Biochemist: Which surface does the binder cover? The target is a PIN domain-containing protein from the TACK group, possibly just one domain of it, and the binder is an 82-residue minibinder.

Target sequence: MKSRLIFDTGPIFLYFAEDKQVKEMFDEVIAERAEGYTCETNIAEFYYKTCEKLGREVAEVRHTSIRHSKMSILAVDERLTRVAGGLKCIHRSKISLADAYIVAAAKMLGGTLVTTDPQLAELKLVQTRLLSIP

Starting binder sequence: MTPEEFEKEIKEQIAKFDIPEERKKKGFALAMELMKKNVKKLRDEGFSEEQVEDDLEVMKILFNSALEHGGVEAAREFFKGI

Modelled complex:
């Protein structure tokens, strides 16, 4: 069975910043040797932060690039929401709502969470690959 | 997942925890109690077997997360009202 990589927002930023480690992971997804997932909530976070920092035109170009990639973007449906809400209730202030959704996705898919957030990784809520920010 | 699959997966997951065997035993007993009550409630309310099975998948994930976070007490508190 192919490994499933569940990308938090941070790794998406690192991809466009040409981080070598993240590029290798995305190459595995492009080659279909791994399955890559993220959630619509992470795409929204990526979009607005890119928009704030680099402007709407750059945000649109990068957003479109993700949409046309091999990345599977998970819709926010009832089952995902019930798991995410439950996780947020259990962990309270230790995780954001966006964290709760991507962790829920990782748990439901049986995948590895890829994140740049050391606090989230330290919680060990799911199998996690922590990426450093240069 | 079926109730039988839920039982099996909860047992396997709890076995992985680095906690005393007595706590594992109590956690498993709690999970079975909650699962049986939940299944009975949903069936009594007219939910389909597919809907019952979907709910058990959610319950498994949340029960294990609550148990790992704060043990039997946390799991019971989170699921009170089932």
């Amino acid at each position: 069975m192919k490994s499933r990589l569940i990308f938090d927002t941070g790794p998406i930023f690192l991809y466009f910043a040409e981080d070598k480690q993240v590029k290798e992971m995305f190459d595995e997804v492009i080659a279909e040797r791994a399955e890559g997932y993220t959630c619509e909530t992470n795409i929204a976070e990526f979009y607005y932060k890119t928009c704030e920092k680099l402007g709407r035109e750059v945000a649109e170009v990068r957003h479109t690039s993700i949409r046309h990639s091999k990345m599977s973007i998970l819709a926010v449906d009832e089952r995902l929401t019930r798991v995410a809400g439950g996780l947020k209730c259990i962990h309270r202030s230790k995780i954001s709502l966006a964290d709760a959704y991507i962790v829920a996705a990782a748990k439901m898919l049986g995948g590895t969470l890829v994140t740049t957030d050391p606090q989230l990784a330290e919680l060990k809520l799911v199998q996690t690959r922590l990426l450093s920010i240069p | 997942m079926t109730p039988e699959e839920f039982e099996k997966e909860i047992k396997e997951q709890i076995a992985k925890f680095d906690i005393p065997e007595e706590r594992k035993k109590k956690g498993f007993a709690l999970a079975m109690e909650l699962m049986k009550k939940n299944v009975k409630k949903l069936r009594d309310e007219g939910f389909s077997e597919e809907q019952v099975e979907d709910d058990l998948e959610v319950m498994k994930i949340l029960f294990n997360s609550a148990l790992e976070h704060g043990g039997v007490e946390a799991a019971r508190e989170f699921f009170k009202g089932i």

Structural biologist: A mostly helical patch, where the target's V83, G86, L87, C89 and I90 form a largely nonpolar strip bordered by R79, R82, H91 and K107. The binder lays its third helix along it, with F78 reaching in from the fourth. All the structures and binding outcomes here are computed, not measured.

Biochemist: In the opening round, is predicted binding lower or higher after changing the binder's S to D at position 65?

Structural biologist: Much higher, by prediction, so this becomes the current lead. S65, on the third helix, hydrogen-bonds to the target's K107. D65 forms a salt bridge with that lysine, hydrogen-bonds to H91 and rests against L87. A carboxylate seems well suited to the space between these polar partners. Nearby, the binder's L62 gains contact with the target's I90, while its H69 trades I90 for L125.

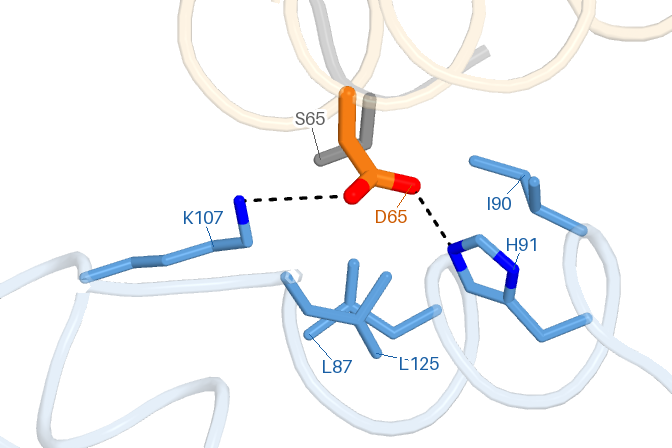
S to D at position 65 beside the target's L87, H91 and K107, with the old side chain gray, the new one orange and target residues blue. Here and below, any dashes link polar atoms that lie close in one sampled model; the description keeps to bonds found in a majority of the models.

Biochemist: Is predicted binding enhanced by I to L at position 61 together with F to S at position 78?

Structural biologist: No, it is predicted to be greatly diminished, with no reliable placement of the binder. In the current lead, I61 lies against the target's V83 and K107, and F78 covers G86, C89 and I90. Leucine branches differently and serine gives up the ring, so either could spoil the fit.

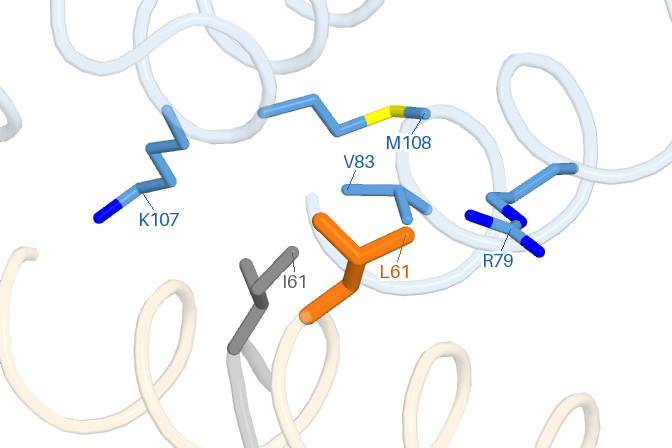
I to L at position 61, overlaid on the earlier design's pose, near the target's V83 and K107.

Biochemist: With D to N at position 65, is the binder predicted to bind less well than the current lead?

Structural biologist: Yes, far weaker binding is predicted, and the binder's position becomes uncertain. Asparagine is about the size of aspartate but cannot form a salt bridge with the target's K107. As this is the only change, it suggests that the charge matters. D65 stays.

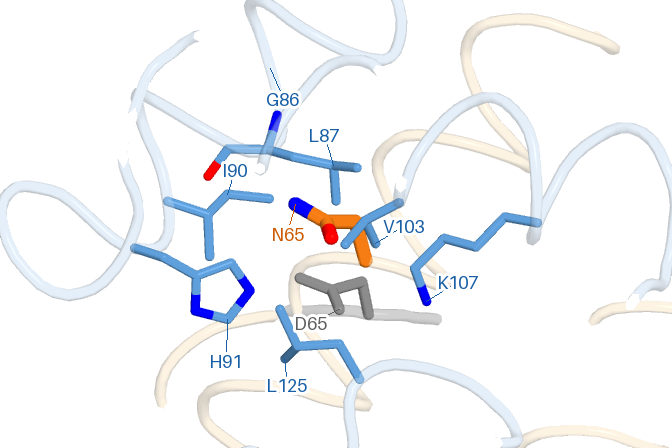
D to N at position 65, overlaid on the earlier design's pose, near the target's L87, H91 and K107.

Biochemist: Should I expect a boost from R to E at position 23 with E to Y at position 57?

Structural biologist: Yes, a boost is predicted, and both enter the current lead. Position 23, on the second helix, has no lasting contact either way. E57, on the third, pairs with the target's R79 in the starting design but has no stable partner by now. Y57 lies against R79 and M108 and hydrogen-bonds to the M108 backbone. A ring suits those long side chains and plausibly explains the gain, though the changes are not separated.

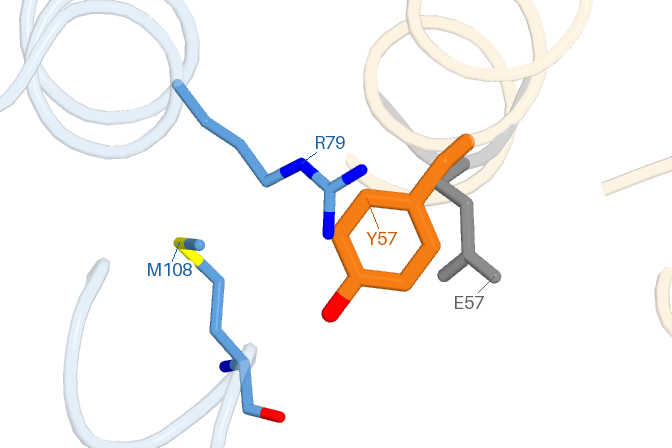
E to Y at position 57, with the target's R79 and M108.

Biochemist: Say what D to E at position 54 and N to L at position 64 do to the interaction.

Structural biologist: They tighten it in the prediction, and both are kept. Both sit on the third helix. E54 retains the salt bridge that D54 makes with the target's R79, and neither residue at 64 consistently touches the target. The contacts don't explain the gain, although glutamate reaches farther and both new residues generally favor a helix.

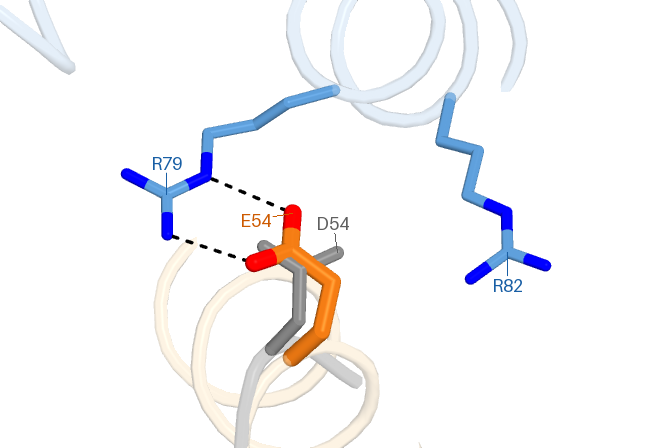
D to E at position 54, with the target's R79 and R82.

Biochemist: Would E to A at position 54 plus L to A at position 62 be a gain or a loss?

Structural biologist: A large predicted loss. A54 gives up the salt bridge to the target's R79 and only grazes R82. L62 spans the target's V83, G86, L87 and I90, whereas A62 just brushes I90. The binder's A66 picks up contact with I90, but that probably does little to offset a lost charge pair and a hollowed-out center.

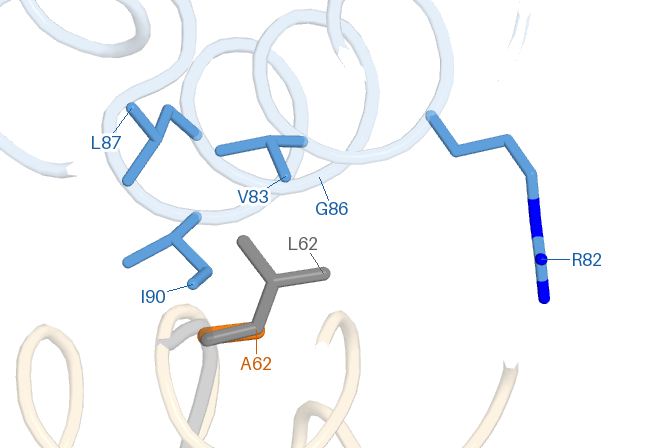
L to A at position 62, with the target's V83, G86, L87 and I90.

Biochemist: Is computed binding lower or higher with L to F at position 62 and D to M at position 65?

Structural biologist: Far lower, as modelled, with no dependable binding arrangement. Phenylalanine may crowd the strip where leucine fits, and methionine cannot reproduce the aspartate's polar bonds to the target's H91 and K107. Either could be responsible.

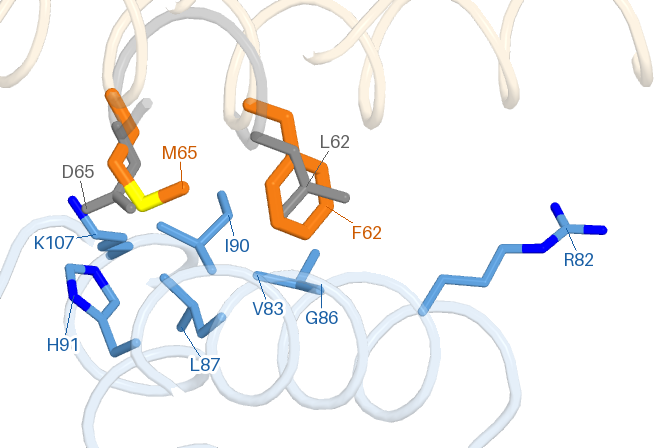
L to F at position 62 and D to M at position 65, with the target's V83, L87, I90, H91 and K107.

Biochemist: Is modelled binding enhanced by Y to K at position 57 combined with D to M at position 65?

Structural biologist: No, the prediction has it sharply diminished and cannot place the binder with confidence. Lysine replaces the ring lying against the target's R79 and M108, and might repel that arginine. Methionine again removes the charge facing K107, so the blame cannot be divided.

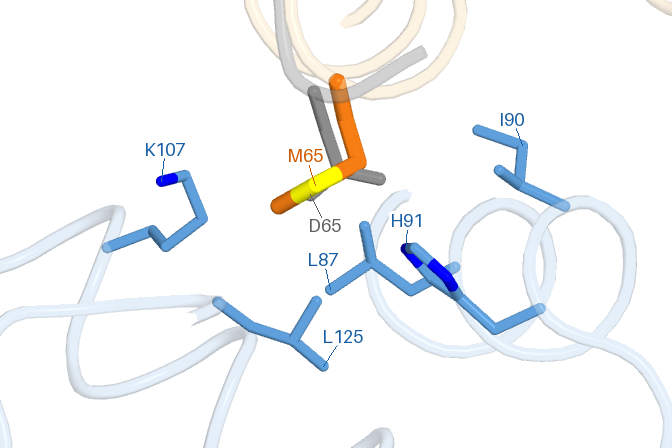
D to M at position 65, with the target's L87, H91 and K107.

Biochemist: Would one expect poorer binding from E to Q at position 54 with F to Y at position 78?

Structural biologist: Yes, weaker binding is predicted, though the drop is smaller than in the previous round. Q54 loses the salt bridge to the target's R79 and finds no other partner. Y78 covers G86, C89 and I90 as phenylalanine does. The missing charge is the visible explanation, but the added hydroxyl could also carry a cost.

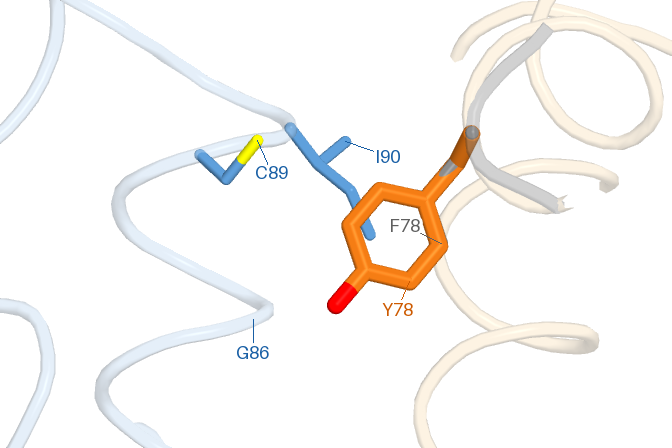
F to Y at position 78, with the target's G86, C89 and I90.

Biochemist: Should I expect F to K at position 47 and L to F at position 67 to boost binding?

Structural biologist: Yes, a boost is expected, and both join the current lead. Position 47 is in a loop and 67 on the third helix, and neither keeps contact with the target before or after. Elsewhere, the binder's A66 gains contact with the target's I90, and its D55 loses a salt bridge to R82. The helix may settle differently, but the contacts give no clear reason for the improvement.

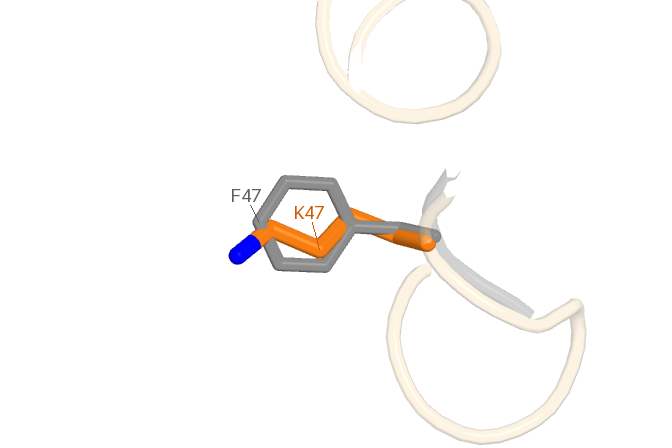
F to K at position 47, with no target residue close enough to be drawn.

Biochemist: Say what E to Q at position 45 and D to S at position 65 do to the interaction.

Structural biologist: They loosen it greatly, by prediction. Position 45, on the second helix, has no persistent contact in either form. S65 keeps only a hydrogen bond to the target's K107, giving up the salt bridge and the contacts with H91 and L87. The binder's L62 lets go of I90, and H69 shifts from L125 back to I90. This mirrors the first round, so serine is the likely cause.

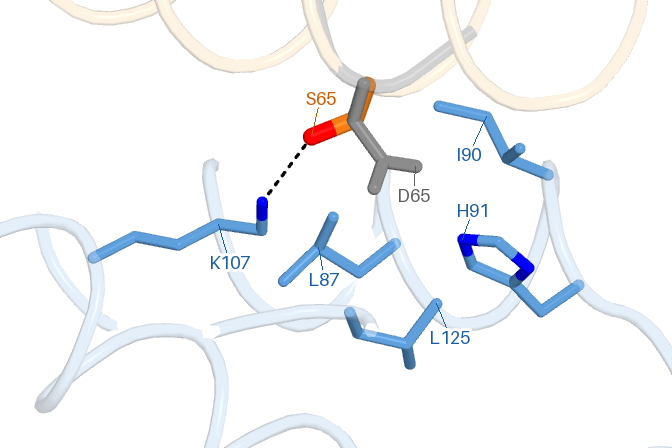
D to S at position 65, with the target's L87, H91 and K107.

Biochemist: Would E to K at position 54 with L to F at position 62 be a gain or a loss?

Structural biologist: A heavy loss is predicted, and no trustworthy pose emerges. Lysine puts a positive charge where glutamate pairs with the target's R79, and phenylalanine may be too bulky for leucine's place over V83 and L87. F62 never appears alone, so its own cost is uncertain.

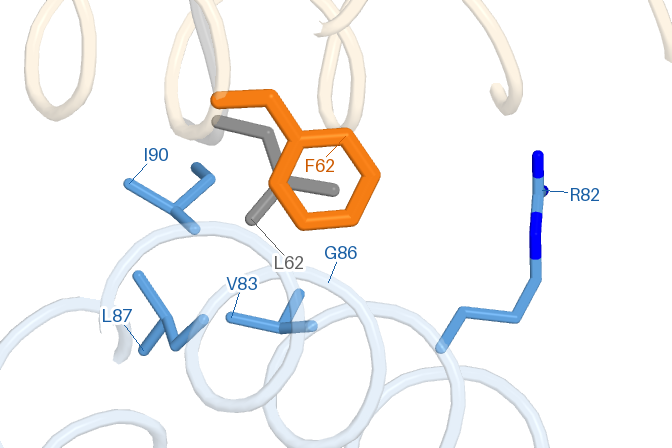
L to F at position 62, with the target's V83, G86, L87 and I90.

Biochemist: Is predicted binding lower or higher after D to W at position 55 and I to M at position 61?

Structural biologist: Much lower in the model, which leaves the binder's placement unresolved. D55, on the third helix, only skims the target's R82 by now, and tryptophan may be too large there. Methionine swaps the compact, branched side chain against V83 and K107 for a longer, flexible one. Either might disturb the fit.

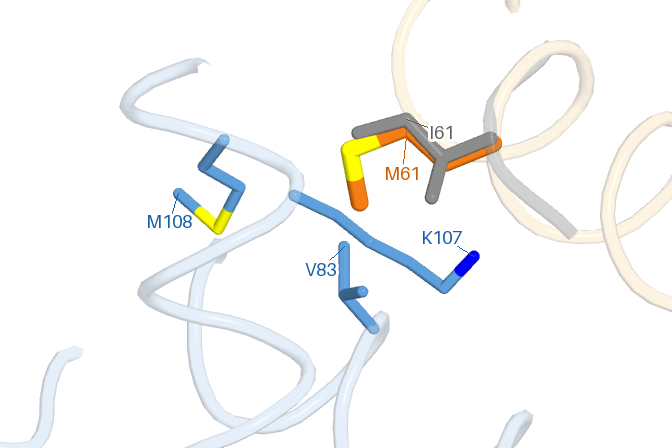
I to M at position 61, overlaid on the earlier design's pose, near the target's V83, K107 and M108.

Biochemist: Is computed binding enhanced by L to E at position 62 together with F to L at position 78?

Structural biologist: No, predicted binding is strongly diminished. E62 keeps only the target's G86, losing V83, L87 and I90, while L78 keeps only I90, losing G86 and C89. The binder's D65 gains contact with I90, but the nonpolar strip is less well covered and faces a charge, which probably explains the decline.

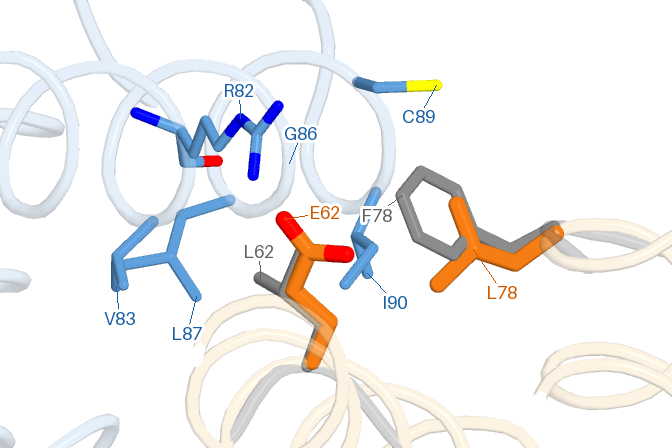
L to E at position 62 and F to L at position 78, with the target's V83, G86, L87, C89 and I90.

Biochemist: With L to M at position 62 on its own, is the binder predicted to bind less well than the current lead?

Structural biologist: Yes, much weaker binding is predicted. M62 touches the target's V83, G86, L87 and I90 just as leucine does, so the contacts don't account for it. My inference is that leucine's branched shape fits more snugly, and that being hydrophobic is not enough here.

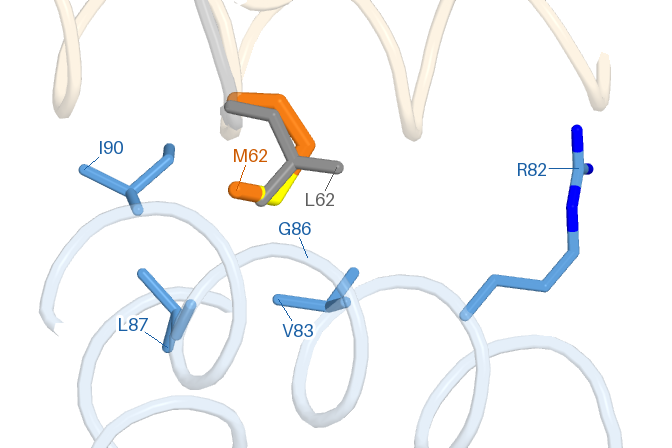
L to M at position 62, with the target's V83, G86, L87 and I90.

Biochemist: Should I expect a boost from Y to F at position 57 with L to S at position 62?

Structural biologist: No, expect a steep decline in predicted binding. F57 still lies against the target's R79 and M108, as tyrosine does. The small, polar S62 leaves V83, G86 and L87 and scarcely reaches I90. That makes serine the likelier cause, although the changes are not tested apart.

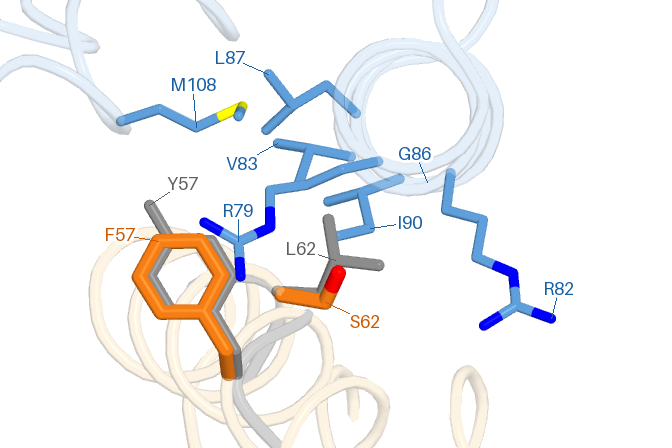
L to S at position 62 and Y to F at position 57, with the target's R79, V83, L87, I90 and M108.

Biochemist: Which design comes out best overall?

Structural biologist: The one from the tenth round, which has a confidently modelled interface and is predicted to bind far better than the start. It carries the changes to E23, K47, E54, Y57, L64, D65 and F67.

Final binder sequence: MTPEEFEKEIKEQIAKFDIPEEEKKKGFALAMELMKKNVKKLRDEGKSEEQVEEDLYVMKILFLDAFEHGGVEAAREFFKGI

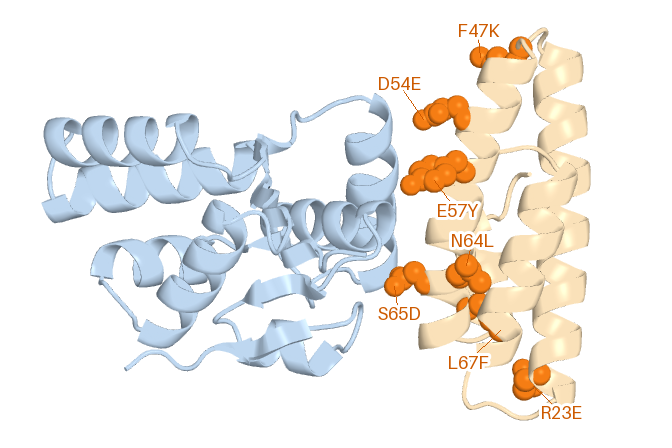
The whole final complex, with the target pale blue, the binder pale orange and the side chains that differ from the start as orange spheres.

Biochemist: So what does this target want from a binder?

Structural biologist: The predictions favor a closely fitted nonpolar center flanked by acids. Changes made alone support two binder positions most clearly: aspartate at 65, facing the target's K107 and H91, and leucine at 62, over V83, G86, L87 and I90. Paired changes point less firmly to an acid at 54 for R79, a ring at 57 against R79 and M108, isoleucine at 61 against V83 and K107, and phenylalanine at 78 over G86, C89 and I90. The binder's V58, A66 and H69 complete the interface but are never varied.

The predictions disfavor neutral residues at 65 and even the mild step to methionine at 62. Designs with a smaller, bulkier or charged residue at 62, or without the acid at 54, also fare worse, though always alongside another change. Positions away from the interface may help predicted binding, provided the leucine and its neighboring aspartate stay in place.